Biochemist: The target is Kin of IRRE-like protein 3: GSSGSSGTLTVNGPPIISSTQTQHALHGEKGQIKCFIRSTPPPDRIAWSWKENVLESGTSGRYTVETISTEEGVISTLTISNIVRADFQTIYNCTAWNSFGSDTEIIRLKEQGSEMSGPSSG

The starting nanobody, numbered sequentially along its chain, is: QVQLQESGGGLVQAGGSLRLSCAAAGRTDSISDVGWFRQAPGKEREFVGTMNLIAGLTYYADSVKGRFIISRDNAKNTVYLQMNSLKPEDTAVYYCAATLKDEKGSEGFQYWGQGTQVTVSS

A model of the two together, with the target as the first chain:
């Protein structure tokens, strides 16, 4: 940008990430973690990270990142092809950047069935 | 509140290296992001790079990728900018800036240092 100062307009600012901080998966099945990003200007980069791994797009091992734009923002999805026990003890970070800053959402996986059944059954 | 103080600027020959420090005081355990910016005389302030302290990930402007490295020392509440392969066009006042965890969604970096001059002679 050509602005002489940061954060001077009501529209521009760092990305804002909103996601459920606990998301669910089943051992031995495919799992997905989603990250919802509102960013004006649009994000320059989005990355998923866990332990010492970083994945921005495409597939690496058991992990795939796909990013799509929607009317209300950007959705980044980390897909884990085969959930293992260690995945429930791992912290997954979703981070987005633009020229005004960054935001990170910390997401944990919980094994489905370790809490109450879904409320839609009631 | 957070107070930031840059140091390590000076005069260096083209091709040389210099390391800047950004020492933080105050609510240092609440800092989520540290960014480096620069401003040459008569030009607008320019993004250099940032470290998201939550994810431990960095992001750099294209003009400095591969030459500049951001790192941190948590014991000293200090973030560094290692500048290698310096060029005359890197001459500027360098600023560090910070965002706090509980101020996500604000208009970008809100806490700024006073700046340190870097001059690269040809």
């Amino acid at each position: 940008g050509s602005s002489g100062s940061s954060g001077t307009l009501t529209v521009n600012g760092p990305p804002i990430i909103s996601s459920t901080q606990t998301q669910h998966a089943l051992h031995g099945e495919k799992g997905q973690i989603k990250c919802f990003i509102r960013s004006t200007p649009p994000p320059d980069r989005i990355a998923w990270s866990w332990k010492e791994n970083v994945l921005e797009s495409g597939t690496s091992g058991r992990y795939t990142v796909e990013t799509i734009s929607t009317e209300e923002g950007v959705i980044s999805t980390l897909t884990i092809s085969n959930i293992v026990r260690a995945d429930f003890q791992t912290i997954y970070n979703c981070t987005a950047w633009n020229s005004f800053g960054s935001d990170t959402e910390i997401i944990r996986l919980k094994e489905q069935g370790s809490e109450m059944s879904g409320p839609s059954s009631g | 509140q957070v107070q930031l103080q840059e140091s390590g600027g000076g005069l260096v020959q083209a091709g040389g290296s210099l390391r800047l420090s950004c020492a933080a005081a105050g609510r240092t355990d609440s800092i989520s992001d540290v960014g480096w910016f620069r401003q040459a005389p008569g030009k607008e302030r320019e993004f250099v790079g940032t470290m998201n302290l939550i994810a431990g990930l960095t992001y750099y402007a294209d003009s400095v990728k591969g030459r500049f490295i951001i790192s941190r020392d948590n014991a000293k509440n200090t973030v560094y900018l290692q500048m290698n392969s310096l060029k005359p066009e890197d001459t500027a006042v360098y600023y560090c800036a910070a965002t706090l965890k509980d101020e996500k969604g604000s208009e970008g970096f809100q806490y700024w240092g006073q700046g340190t001059q870097v001059t690269v002679s040809s």

Structural biologist: All the structures and outcomes we discuss are computed predictions rather than measurements.

Biochemist: What happens with aspartate in place of Thr50 and histidine in place of Tyr59, both in the nanobody's CDR2?

Structural biologist: Predicted binding is essentially unchanged. Thr50 only grazes the target's Trp97, whereas Asp50 hydrogen-bonds to its Ser102. His59, also a polar aromatic, keeps tyrosine's hydrogen bond to the target's Asp44 and its packing against Asp44, Arg45 and Trp97. The nanobody's Phe47 also meets the target's Ser99, but the added contacts bring no clear gain. The starting sequence remains our template.

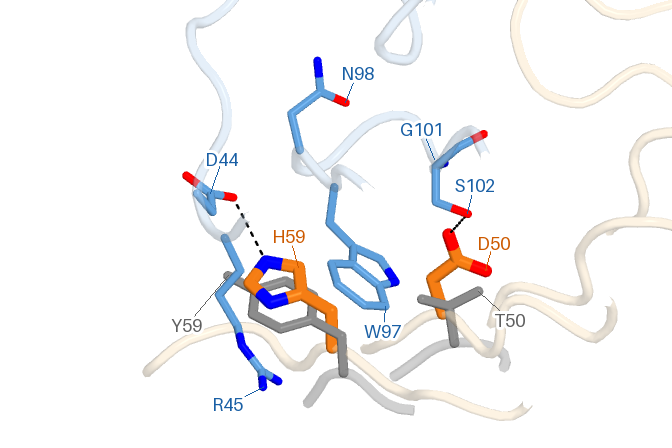
Histidine in place of Tyr59 and aspartate in place of Thr50 near the target's Asp44, Arg45, Trp97 and Ser102, with old side chains gray, new ones orange and target residues blue. These views use one predicted model apiece and draw its polar contacts as dashes; only those that persist from model to model count as bonds in the text.

Biochemist: How about leucine in place of both Ala55 in CDR2 and Phe109 in CDR3?

Structural biologist: That design is predicted to weaken binding greatly, and it has no reliable placement on the target. Ala55 lies just within reach of the target's Ser49, Asn93, Thr95 and Thr104, where leucine may be too bulky. Phe109 rests on the target's Gly101, and a flat ring may suit glycine's exposed backbone better. Either mutation could be responsible.

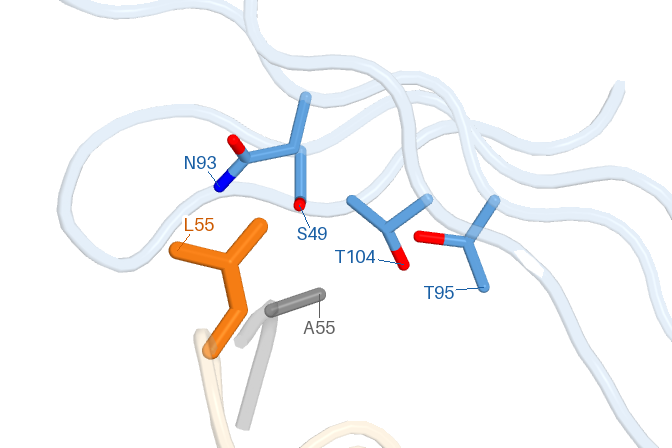
Leucine in place of Ala55, laid onto the template's pose near the target's Ser49, Asn93, Thr95 and Thr104.

Biochemist: And tyrosine in place of Ile54, with methionine in place of Tyr59?

Structural biologist: Predicted binding weakens sharply, leaving the new contacts uncertain. In the template, Ile54 nestles against the target's Thr104 and Ile106, where tyrosine might not fit. Methionine lacks both the ring that Tyr59 sets against the target's Arg45 and Trp97 and the hydroxyl it can offer to Asp44.

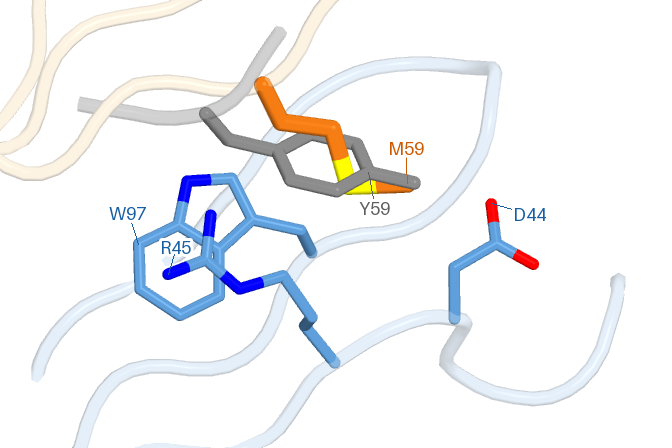
Methionine in place of Tyr59 beside the target's Asp44, Arg45 and Trp97.

Biochemist: What about leucine in place of Thr58, histidine in place of Tyr59, and arginine in place of both Thr99 and Ser106?

Structural biologist: Together they are predicted to strengthen binding, and this becomes the template. In CDR3, Arg99 hydrogen-bonds to the backbone of the target's Ser102, where threonine made no lasting contact. Arg106 lies against the target's Ile16, whereas serine only brushed Pro14. Arginine's length plausibly supplies the reach.

In CDR2, Thr58 skimmed the target's Trp97, while Leu58 bonds through its own backbone to Arg45. His59 retains the target's Arg45 and Trp97 but lets go of Asp44. The nanobody's Phe47 gains the target's Ser99, and its Asn52 stops packing against the target's Thr95. No single mutation can take the credit.

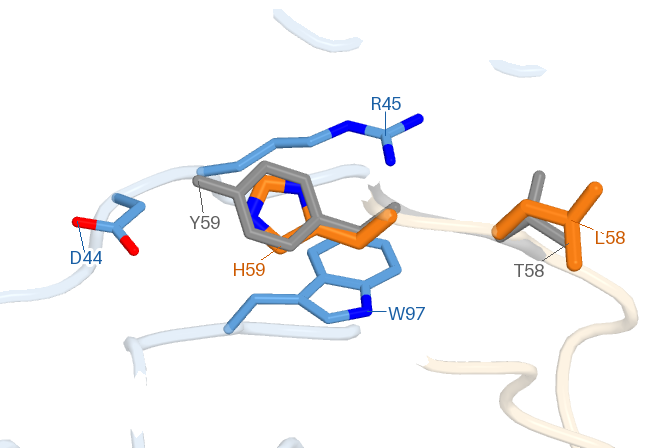
Histidine in place of Tyr59 and leucine in place of Thr58 near the target's Asp44, Arg45 and Trp97.

Biochemist: Suppose we have asparagine in place of Leu57, Gly105 and Gly108, and phenylalanine in place of Leu58?

Structural biologist: The prediction is much weaker binding, with no dependable pose. Leu57 covers part of the target's Trp97, a job that polar asparagine probably does poorly. Phenylalanine adds bulk where Leu58's backbone meets the target's Arg45. Both glycines lie near the target's Pro14 and may give CDR3 needed flexibility.

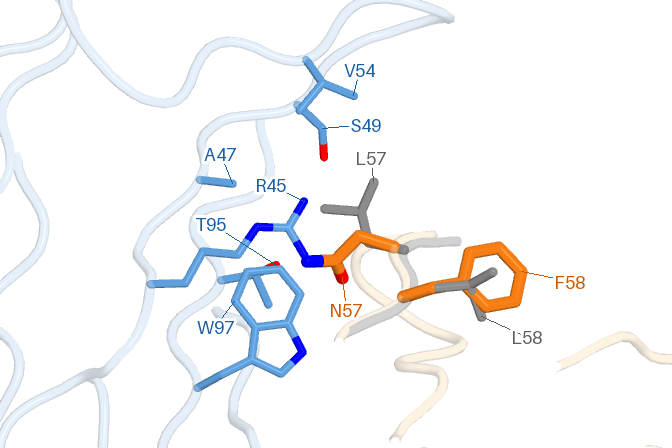
Asparagine in place of Leu57 and phenylalanine in place of Leu58, laid onto the template's pose near the target's Arg45, Val54 and Trp97.

Biochemist: What of arginine in place of Asn52 and serine in place of Ala55?

Structural biologist: They are predicted to weaken binding severely, and the nanobody sits differently. Asn52 hydrogen-bonds to the target's Ser102 and Thr104; Arg52 bonds to Ser49, Thr95 and Thr104, abandoning Ser102. Position 55 moves from the target's Thr95 region to light contact with its Glu52 and Val54. Arginine may be too long for the original arrangement, though serine could contribute.

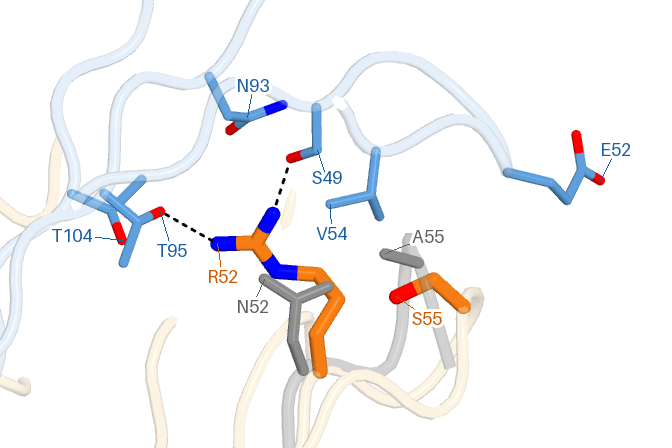
Arginine in place of Asn52 and serine in place of Ala55 near the target's Ser49, Val54, Thr95 and Thr104, with the template laid onto this design's pose.

Biochemist: And isoleucine in place of Leu57, on its own?

Structural biologist: This alone is predicted to weaken binding drastically, and no convincing pose emerges. Isoleucine is the same size as leucine and similarly hydrophobic, but branches closer to the backbone. I infer that leucine's shape matters, either for fitting against the target's Trp97 or for the conformation of CDR2.

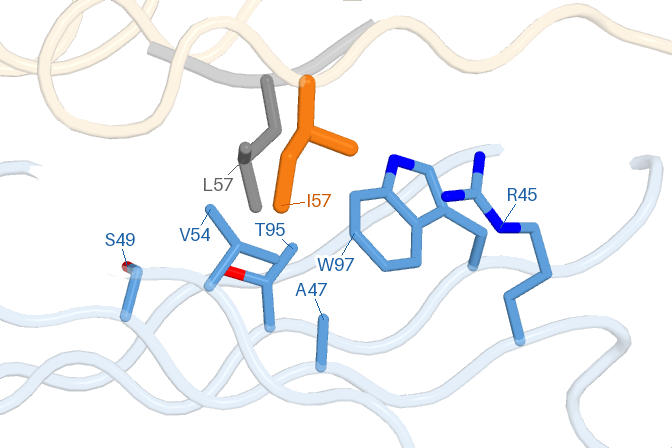
Isoleucine in place of Leu57 near the target's Val54, Thr95 and Trp97.

Biochemist: What follows from tyrosine in place of His59 and glutamate in place of Arg99?

Structural biologist: A large weakening of predicted binding, with the placement unresolved. His59 sits against the target's Arg45 and Trp97, as tyrosine does in the starting design. That makes me suspect glutamate, which cannot replace arginine as a hydrogen-bond donor to the backbone of the target's Ser102, but the mutations are not separated.

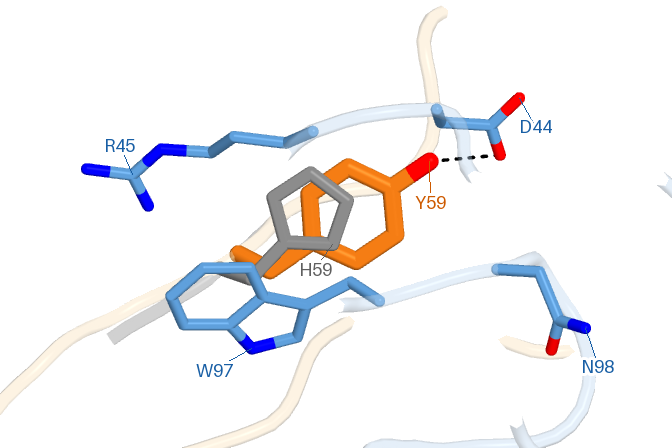
Tyrosine in place of His59 beside the target's Asp44, Arg45 and Trp97.

Biochemist: How does aspartate in place of Thr50 fare with glycine in place of Gln110?

Structural biologist: The pair is predicted to strengthen binding and is carried into the template. Where threonine hardly reached the target's Trp97, Asp50 rests against it and hydrogen-bonds to both it and Ser102. A carboxylate suits their indole NH and hydroxyl donors. The nanobody's Asn52 also regains the target's Thr95. Position 110 makes no stable contact either way, but glycine could act through CDR3's shape, and the earlier design with Asp50 showed no gain, so the credit is uncertain.

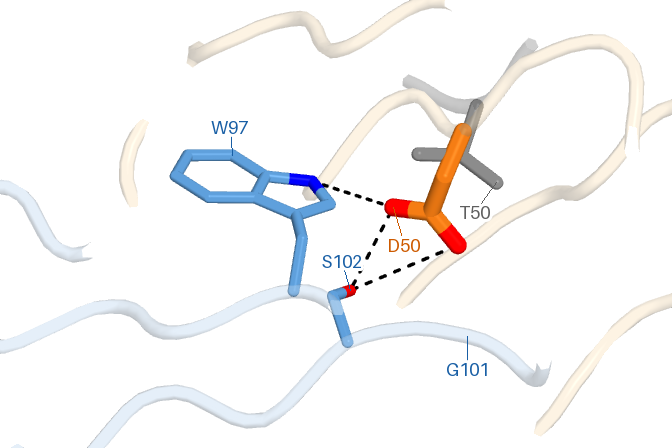
Aspartate in place of Thr50 beside the target's Trp97, Gly101 and Ser102.

Biochemist: What about glutamate in place of Asp33, in CDR1?

Structural biologist: It is predicted to strengthen binding greatly, so the template takes it on. Asp33 hydrogen-bonds to the target's Ser102. Glu33 keeps that bond, also engages the serine's backbone, and packs along Gly101 and Ser102. The charge is the same, so the extra methylene probably lets it settle onto this strand. The gain comes despite the nanobody's Asn52 losing its packing with the target's Thr95 again.

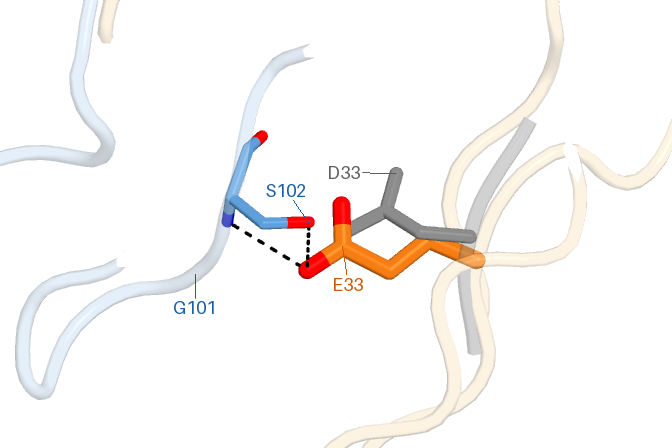
Glutamate in place of Asp33 beside the target's Gly101 and Ser102.

Biochemist: Now take serine in place of Glu33, threonine in place of both Asp50 and Leu58, and tyrosine in place of His59.

Structural biologist: Binding is predicted to weaken substantially, and the complex cannot be modelled with confidence. Both carboxylates facing the target's Ser102 disappear, and serine is probably too short to replace Glu33. The other mutations restore starting residues near the target's Arg45 and Trp97, so the blame cannot be divided.

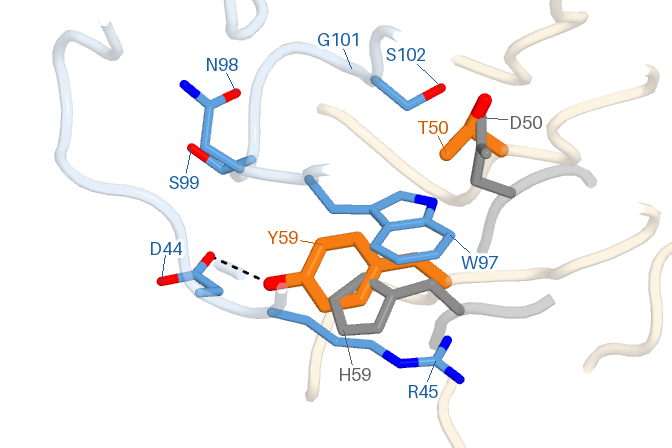
Tyrosine in place of His59 and threonine in place of Asp50 near the target's Arg45, Trp97 and Ser102.

Biochemist: And asparagine in place of Glu33, leucine in place of Ile54, valine in place of Ala55 and aspartate in place of Leu57?

Structural biologist: These are predicted to weaken binding heavily, with no trustworthy pose. Asparagine gives up glutamate's reach and charge at the target's Ser102. Aspartate puts a charge where Leu57 meets the target's hydrophobic Val54 and Trp97. The other mutations reshape the surface facing the target's Thr104. Any of them could contribute.

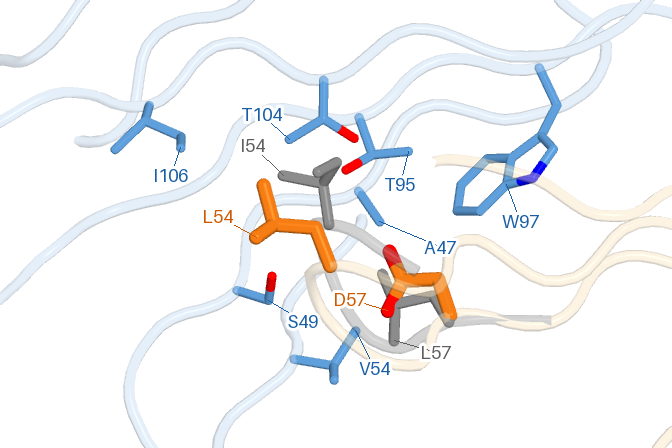
Aspartate in place of Leu57 and leucine in place of Ile54, laid onto the template's pose near the target's Val54, Trp97, Thr104 and Ile106.

Biochemist: What about valine in place of Ile54, aspartate in place of Leu57, arginine in place of Gly105 and threonine in place of Gly108?

Structural biologist: Far weaker binding is predicted, again without a settled placement. Aspartate presumably suits the target's Val54 and Trp97 poorly, and valine offers less surface to its Thr104 and Ile106. The glycines only skirt the target, Gly105 at Ile16 and Gly108 at Pro14 and Phe100, so their contacts explain little.

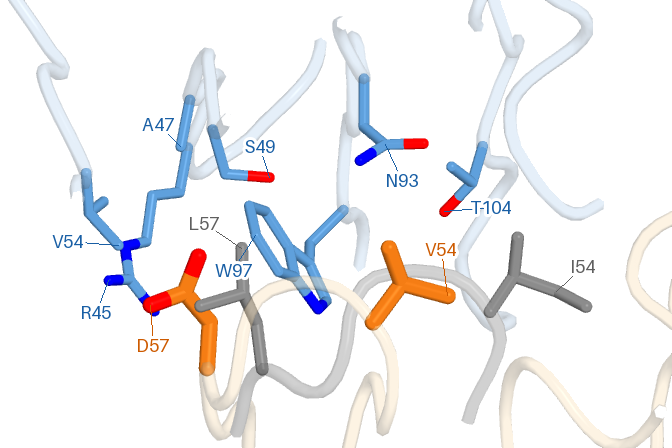
Aspartate in place of Leu57 and valine in place of Ile54 near the target's Val54, Trp97 and Thr104.

Biochemist: And glycine in place of Glu33, leucine in place of Ala55, arginine in place of Leu57 and asparagine in place of His59?

Structural biologist: The combination is predicted to weaken binding by a wide margin, and the pose changes. Gly33 loses glutamate's hold on the target's Ser102. Arg57 leaves the target's Val54 and Trp97, merely brushing Ser102 and Thr104. Asn59 trades the target's Arg45 and Trp97 for Pro14, Gly101 and Ser102, bonding to the serine's backbone, while Leu55 settles against the target's Thr104 and Ile106. These new contacts apparently cannot replace the old ones.

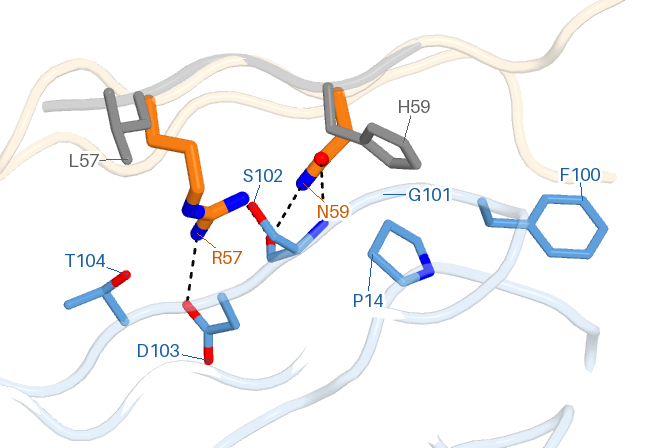
Asparagine in place of His59 and arginine in place of Leu57 near the target's Pro14, Gly101, Ser102 and Thr104, with the template laid onto this design's pose.

Biochemist: What happens with serine in place of Asp50 and asparagine in place of Leu58?

Structural biologist: That is predicted to weaken binding. Ser50 only grazes the target's Trp97 and loses the hydrogen bonds to it and Ser102. Asn58 preserves the backbone bond to the target's Arg45, which evidently does not require leucine. The contacts point to position 50, though neither mutation is isolated.

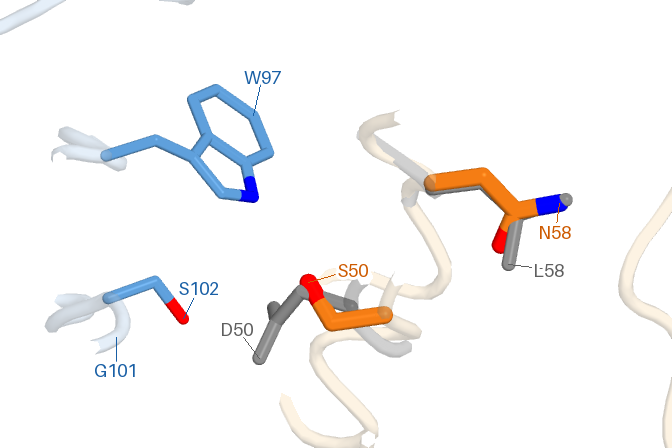
Serine in place of Asp50, in the design with asparagine in place of Leu58, near the target's Trp97, Gly101 and Ser102.

Biochemist: Which design is best overall?

Structural biologist: The template carrying Glu33, Asp50, Leu58, His59, Arg99, Arg106 and Gly110. It is predicted to bind much more strongly than the start, with a confidently modelled interface: QVQLQESGGGLVQAGGSLRLSCAAAGRTDSISEVGWFRQAPGKEREFVGDMNLIAGLLHYADSVKGRFIISRDNAKNTVYLQMNSLKPEDTAVYYCAARLKDEKGREGFGYWGQGTQVTVSS

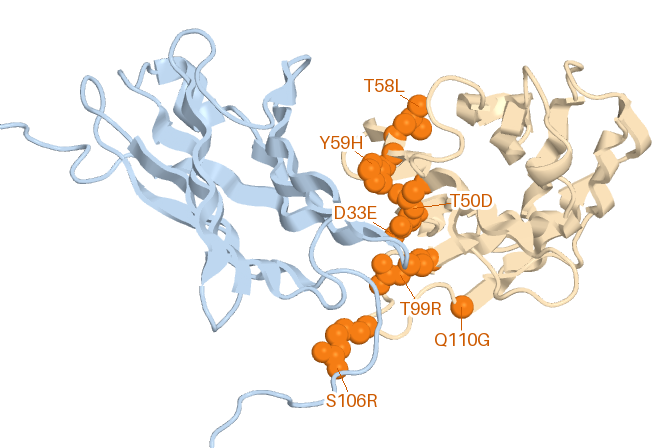
The whole final complex, with the target pale blue, the nanobody pale orange and side chains that differ from the start as orange spheres.

Biochemist: So what does this target want from a binder?

Structural biologist: The predictions favor polar partners for its Ser102 and close packing around its Trp97. On the nanobody, that means glutamate at 33, the best-supported gain, aspartate at 50, compact asparagine at 52 and arginine at 99, all hydrogen-bonding to Ser102. Leucine at 57 covers the target's Val54 and Trp97, a polar ring at 59 meets its Arg45 and Trp97, and the backbone at 58 bonds to Arg45. Around these, the nanobody's Ile54 meets the target's Thr104 and Ile106, and its Phe47, Arg106 and Phe109 meet the target's Ser99, Ile16 and Gly101, respectively.

The predictions argue against replacing Leu57, even with isoleucine. More tentatively, since these mutations come in groups, avoid shortening Glu33, removing Asp50's carboxylate, enlarging Asn52 or Ala55, altering Ile54, losing the ring at 59, reversing the charge at 99 or replacing the glycines at 105 and 108.